# Nanobody design against an isochorismatase family protein

The target was an isochorismatase family protein from Coprobacillus cateniformis.

Target sequence: MLVYHLQTVIEKHYPNSFYETNLHHKLIESEITELVVCGMMTHIYIDTTVRAAKDYGYQITLISDGCATKDLEWNGVTLPATLIQNVYMASLNKKFANVILSSEIV

Starting nanobody, numbered sequentially along the chain: QVQLVESGGGSVQAGGSLRLSCAASGQTSDIGIMGWFRQAPGKEREGVAALFTFTGGAYYADSVKGRFTVSLDNAKNTVYLQMNSLKPEDTALYYCAAILGGFIVSAGRFEYDYWGQGTQVTVSA

Predicted structure:
């Protein structure tokens, strides 16, 4: 999974884009304090990275219709992707990120 | 490496329509966002529309909402910009741009990695 930011490609091996990467260092070098986040998957890479970014002190805008997830299965029960998407967006909104639609990008 | 080539520009009278194409080649499976920009003479380049390739979500500048539609043909790795009800103010050099990555973190606004050379759209009164 490639993460494009600051005109550089950051190789990552874990869902948290900050863990064992130079992302935080690169953001600090550029004096960046506000992030816009989108992509996949909502329940893994989005969730972990947004929470870590909040812990570092960034202000995060999360583009909900720019994020996608998939059906999950737990103990033989299928959890629909639409439900998972909504749960994660509700969980992240306000506490960790400002969740918006792409139509609200200013 | 991704290369983007725009086509479909031309001259049209106000009220007319044009469809722009942006053909992507190279490492196209990694494209996460495809955007359309335009630059009129003496003005700064502005965003027109963008498409999130994994979700199909699209957004538009206020000046083109309801008149322009962006779409994707995955089989051809081609993004289209359907421009209807064209106005003289839409006259510009139109650029296609792309952001690679299935997961994108950007500083405030999206910074596009790859750009085409542009296609001219001229709308006469």
């Amino acid at each position: 999974m490639l993460v494009y930011h600051l005109q550089t490609v950051i190789e990552k091996h874990y869902p948290n884009s900050f863990y064992e990467t130079n992302l935080h260092h690169k953001l600090i070098e550029s004096e960046i304090t506000e992030l816009v986040v989108c992509g996949m998957m909502t329940h893994i890479y989005i969730d972990t990275t947004v929470r870590a970014a909040k812990d570092y002190g960034y202000q995060i805008t999360l583009i909900s219709d720019g994020c996608a997830t998939k059906d999950l299965e737990w103990n033989g029960v299928t959890l629909p992707a639409t439900l998972i998407q909504n749960v994660y967006m509700a969980s992240l909104n306000k506490k960790f990120a400002n969740v918006i639609l792409s139509s609200e990008i200013v | 490496q991704v290369q983007l080539v725009e086509s479909g520009g031309g001259s049209v009278q106000a009220g007319g329509s044009l469809r722009l194409s942006c053909a992507a080649s190279g490492q196209t499976s990694d494209i996460g966002i495809m955007g359309w920009f335009r630059q009129a003479p003496g003005k700064e380049r502005e965003g027109v529309a963008a498409l999130f390739t994994f979700t199909g979500g699209a957004y538009y500048a206020d000046s083109v909402k309801g008149r322009f539609t962006v779409s994707l043909d995955n089989a051809k790795n081609t993004v289209y910009l359907q421009m209807n009800s064209l106005k003289p103010e839409d006259t510009a050099l139109y650029y296609c741009a792309a952001i690679l990555g299935g997961f994108i973190v950007s500083a405030g606004r999206f910074e596009y990695d790859y750009w085409g050379q542009g296609t001219q759209v001229t709308v006469s009164a």

Every structure and binding outcome here came from computation rather than experiment.

## Mutant 1

There was reason to expect that Y59→R/A107→N made binding weaker. Binder Y59 in CDR2 had rested on target S102 and I105, and A107 in CDR3 on target I32. The mutant could not be placed reliably. More polar side chains may have suited these isoleucine contacts poorly, but neither change was tested alone.

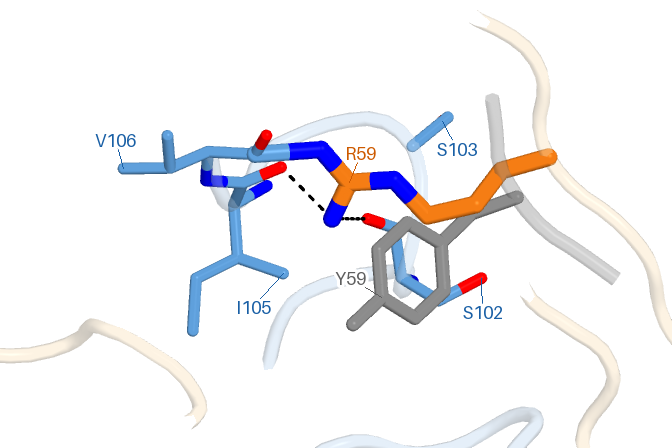
Y59→R near target S102, S103, I105 and V106, with the old side chain gray, the new one orange and target residues blue. Each close-up shows one of several predicted models, with close polar atoms joined by dashes; some don't hold up in repeat predictions, and the text doesn't count them.

## Mutant 2

Once G57→A was made, the predicted interaction stayed about as strong as in the running best. This CDR2 glycine had only grazed target D65, whereas the alanine's methyl group let it pack there. The contact brought no clear benefit, and the starting design was retained.

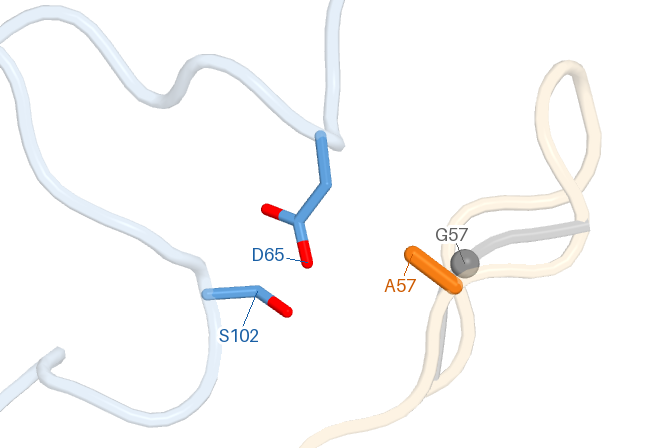
G57→A beside target D65 and S102.

## Mutant 3

Introduced into the running best, S106→I produced a predicted loss in binding. Binder S106 in CDR3 had formed a backbone hydrogen bond with V36 in a target strand. With isoleucine, no dependable pose emerged, perhaps because its branched bulk kept the two backbones apart.

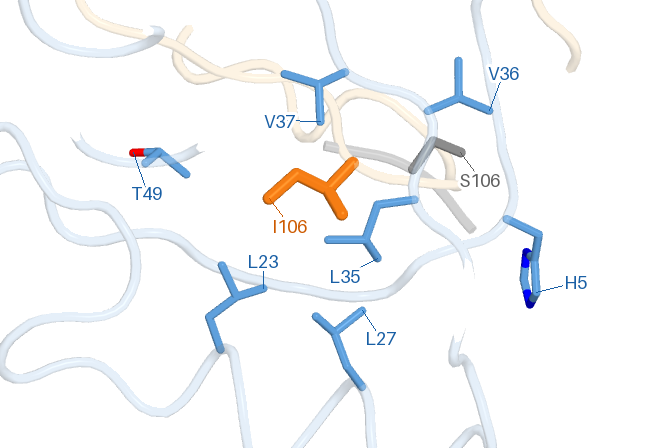
S106→I among target residues including L35, V36 and V37.

## Mutant 4

Per the model, I33→L/T55→D/G101→A probably lowered affinity. Binder T55 in CDR2 had hydrogen-bonded to the backbone of target D65 and lain against G66 and C67. Binder I33 and G101 had merely brushed target C38 and L2, respectively. The mutant's placement was uncertain. Repulsion between the new aspartate and target D65 was one possible cause.

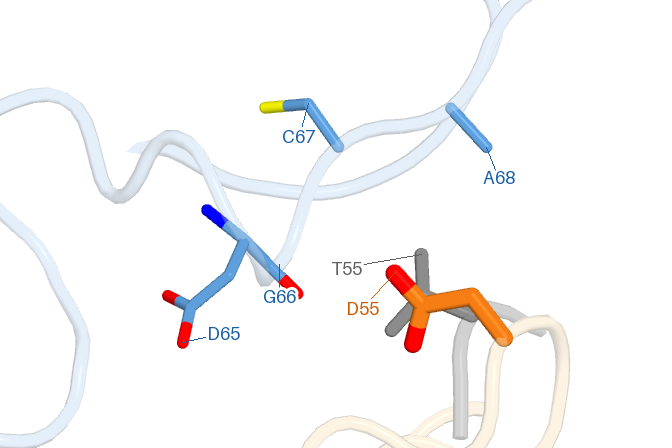
T55→D laid onto the earlier design's pose, near target D65, G66, C67 and A68.

## Mutant 5

For F103→I/D113→M, both in CDR3, predicted affinity improved over the running best. Binder F103 had contacted target M1, V3, V37, Y45, I46 and T49. The smaller isoleucine kept Y45 and I46, reached K12, and made backbone hydrogen bonds with target L2 and Y4. Binder M113 kept the aspartate's contact with target Y4 and added Q7 and V9.

Elsewhere, binder F54 met target G39, binder I99 met target Y4, and binder G102 gained a backbone bond to target L2. Better backbone pairing and a nonpolar side chain beside target V9 could both have helped. The pair was carried forward.

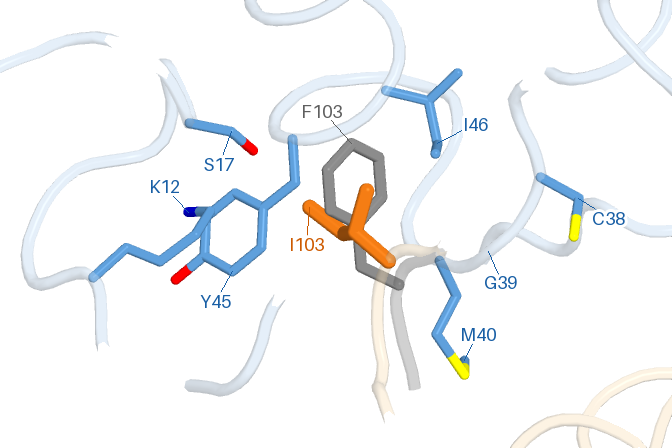
F103→I near target K12, M40, Y45 and I46.

## Mutant 6

In silico, the L100→V/G101→L mutant's affinity fell far below the running best. Binder L100 had lightly touched target Y4 and V9, and binder G101 target L2. Such faint contacts did not explain why the pose became unreliable, although losing glycine's flexibility may have distorted CDR3.

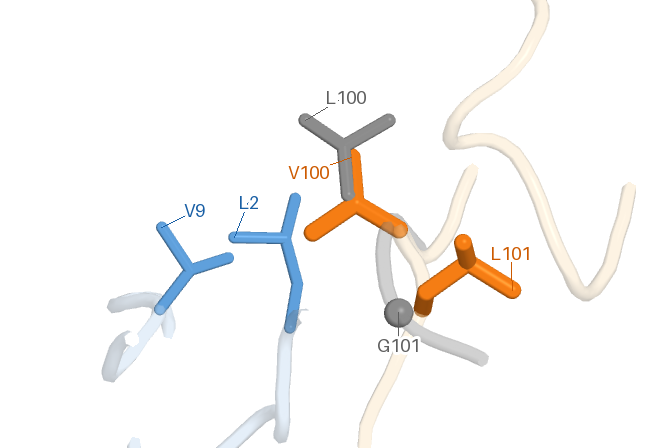
L100→V/G101→L laid onto the earlier design's pose, with target L2 and V9.

## Mutant 7

A58→Q/I103→Y was expected to make binding much weaker, and it yielded no trustworthy complex. Binder A58 had only skimmed target S102, but I103 had packed against target K12, Y45 and I46 and bonded to the backbone of L2 and Y4. Phenylalanine had fitted at 103 earlier, so a ring alone was an unlikely explanation. Tyrosine's hydroxyl or the larger residue at 58 may have interfered.

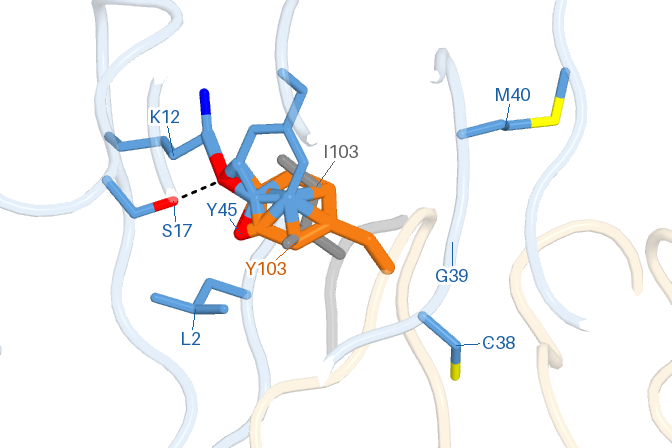
I103→Y near target L2, K12, M40 and Y45.

## Mutant 8

Once Y59→L/I99→Q was made, the modelled interaction was severely undermined, with no reliable pose. Binder Y59 had leaned on target S102, and binder I99 in CDR3 on target Y4. Leucine lacked tyrosine's flat ring and glutamine put a polar group at a nonpolar contact, so either could have been responsible.

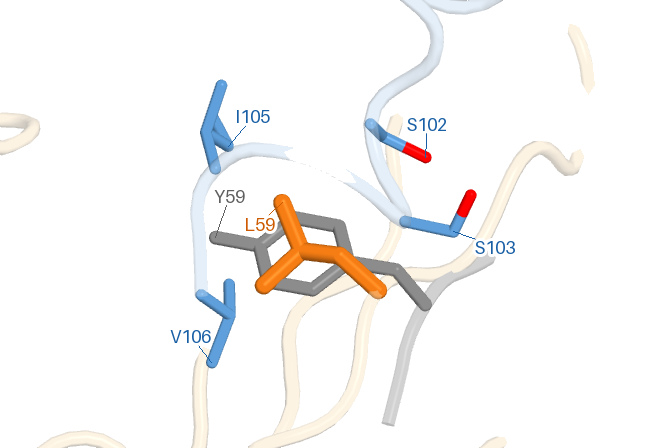
Y59→L near target S102, S103, I105 and V106.

## Mutant 9

Introduced into the running best, T55→L/I99→G produced a large predicted loss in binding. Binder T55 had hydrogen-bonded to target D65's backbone and contacted G66, C67 and A68, while binder I99 had rested on target Y4. No settled pose was found. Leucine may have crowded the first site, or glycine left the second unsupported.

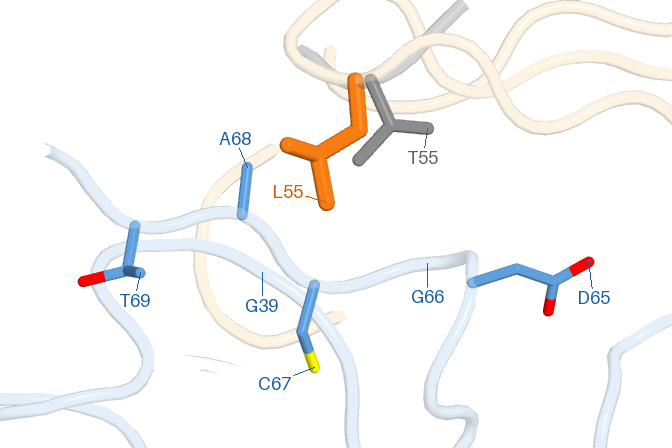
T55→L laid onto the earlier design's pose, near target D65, G66, C67 and A68.

## Mutant 10

Per the model, L100→P/G102→E in CDR3 probably boosted affinity. Binder P100 packed on target Y4, which leucine had only grazed. Binder E102 kept glycine's backbone bonds with target L2 and M40, and added packing on M1 and another hydrogen bond to L2's backbone. Binder F54 lost its contact with target G39.

Proline may have stiffened the loop while glutamate anchored the target's N-terminus, though their contributions were not separated. Both changes were kept.

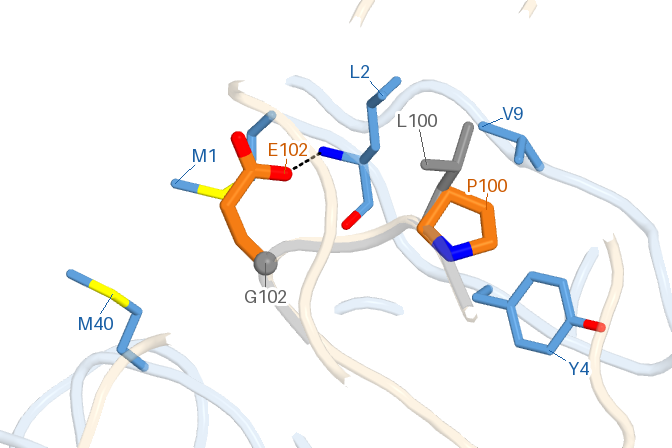
L100→P/G102→E with target M1, L2, Y4, V9 and M40.

## Mutant 11

For G57→A, now made on the updated design, the prediction was an improvement over the running best. As in mutant 2, a glancing contact with target D65 became real packing. The contacts did not explain why it helped only this time, which suggested that a small change's value can depend on the surrounding sequence. The alanine was carried forward.

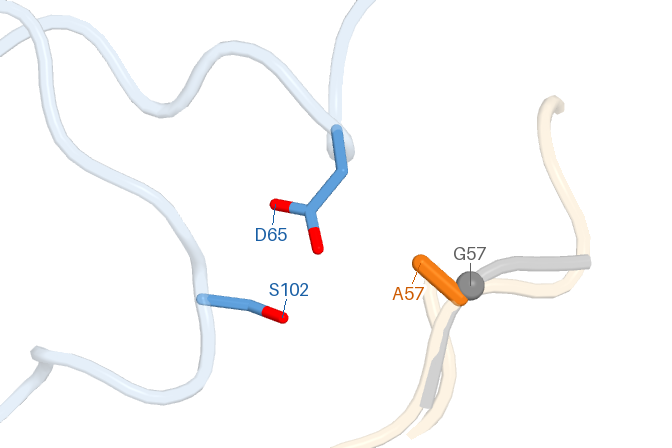
G57→A with target D65 and S102.

## Mutant 12

In silico, the G32→N mutant's affinity was on par with the running best. This CDR1 glycine had made no consistent target contact, and asparagine only brushed target C38 and G39. Binder V105 also gained packing on target V3. These additions were apparently too minor to matter, and the change was set aside.

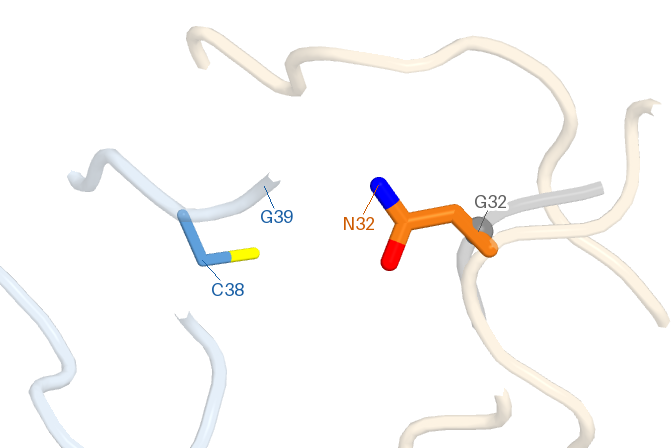
G32→N near target C38 and G39.

## Mutant 13

T55→A/G108→T was expected to make binding neither stronger nor weaker. Binder A55 lost threonine's hydrogen bond to target D65 and kept only its packing on G66. Binder T108 lost glycine's backbone bond to target E34, merely skimming E34 and V36. Neither bond therefore seemed essential, which made size or charge a likelier problem for earlier replacements at 55. The running best was unchanged.

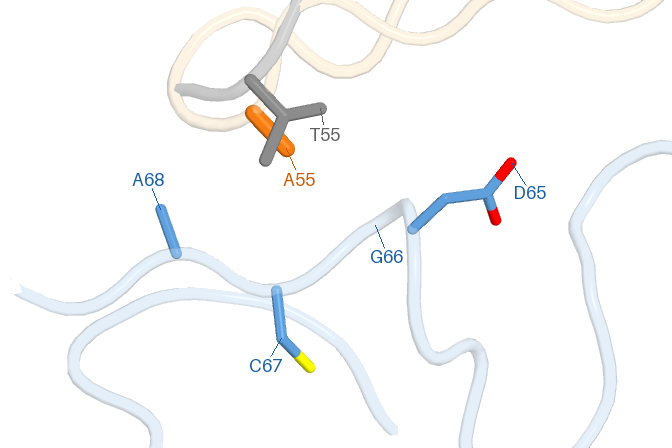
T55→A beside target D65, G66, C67 and A68.

## Mutant 14

Once I104→T/Y112→L was made in CDR3, the predicted interaction was greatly undermined. Binder I104 had both packed on target C38 and paired with its backbone, whereas binder Y112 had no lasting target contact. The mutant lacked a credible pose. Threonine may have been too polar for the site, or Y112 may have supported the loop's shape.

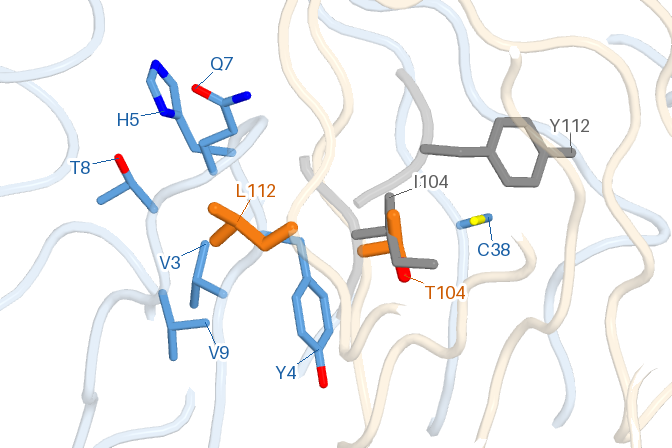
I104→T/Y112→L with target residues including V3, Y4, V9 and C38.

## Mutant 15

Introduced into the running best, G32→N/I104→V/S106→A produced a predicted gain in binding. Binder N32 again brushed target C38 and G39. Binder V104 retained the packing and backbone bond with target C38, and binder A106 retained the backbone bond with target V36.

The contacts alone did not explain the gain. Since G32→N had been neutral by itself, the compact, nonpolar residues at 104 and 106 may have fitted the target strand better. All three changes were kept.

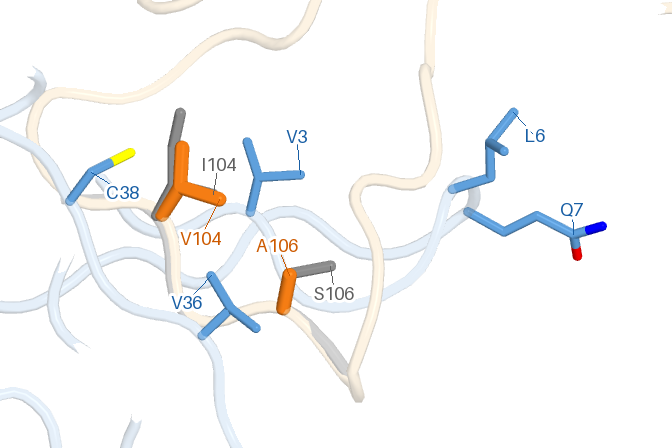
I104→V/S106→A with target V3, L6, Q7, V36 and C38.

## Mutant 16

Per the model, A58→L probably lowered affinity. Like alanine, leucine scarcely reached target S102, but neighboring binder Y59 lost its packing on target S102 and I105. The larger side chain may have shifted this part of CDR2, and alanine was retained.

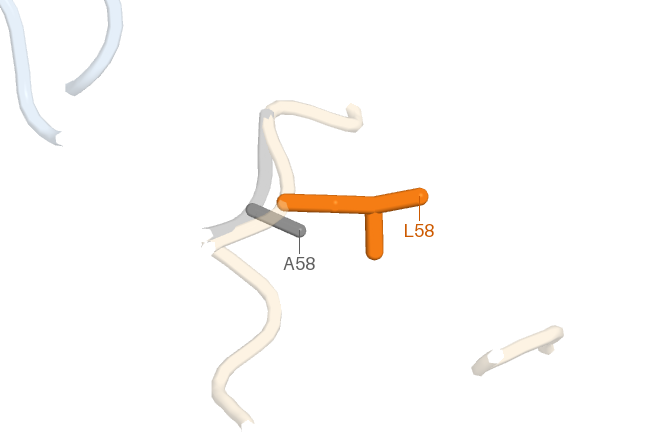
A58→L, with no target residue close enough to be drawn.

## Mutant 17

For Y59→G, predicted affinity declined from the running best. Binder Y59 had packed on target S102 and I105, whereas glycine only grazed these and V106. This single change suggested that the tyrosine side chain mattered, consistent with the declines in mutants 1 and 8. Tyrosine stayed.

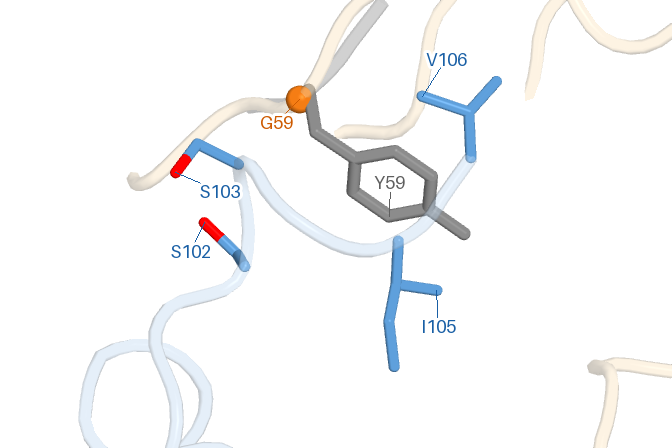
Y59→G near target S102, S103, I105 and V106.

## What the predictions favored

The best design was mutant 15, carrying G32→N/G57→A/L100→P/G102→E/F103→I/I104→V/S106→A/D113→M. It had a confidently modelled interface and was predicted to bind far better than the start.

Final sequence: QVQLVESGGGSVQAGGSLRLSCAASGQTSDINIMGWFRQAPGKEREGVAALFTFTGAAYYADSVKGRFTVSLDNAKNTVYLQMNSLKPEDTALYYCAAIPGEIVVAAGRFEYMYWGQGTQVTVSA

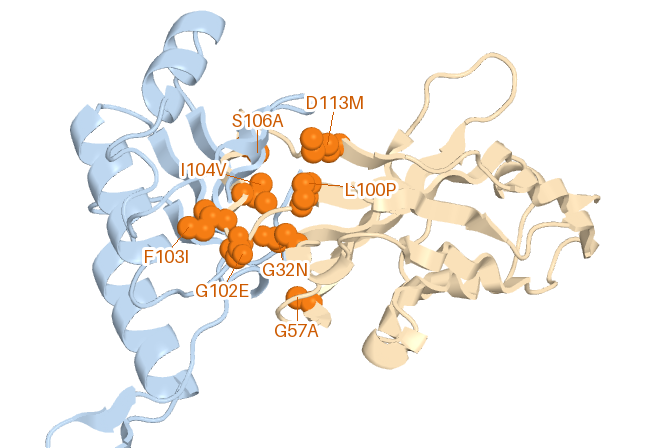
The final complex, target pale blue and binder pale orange, with side chains that differ from the start as orange spheres.

The predictions favored a CDR3 that paired its backbone with the target's, through binder E102, V104 and A106 against target M40, C38 and V36. Compact nonpolar residues suited 104 and 106, and proline at 100 helped in combination with glutamate at 102. Hydrophobic side chains supplied the packing: binder I103 on target Y45 and I46, V105 on L35, A107 on I32, F110 on V36 and C38, and M113 on V9.

In CDR2, the predictions favored tyrosine at 59 against target S102 and I105, and small residues at 55, 57 and 58. Binder F52, lying on target C38, I63, G66 and S102, and binder F54, on target G39 and M40, also carried the interface but were never varied.

The clearest things to avoid were added bulk at binder positions 58 and 106 and removal of the side chain at 59. On evidence from combined changes only, the predictions also disfavored aspartate or leucine at 55, replacing I99 or G101, tyrosine at 103, threonine at 104, asparagine at 107 and leucine at 112.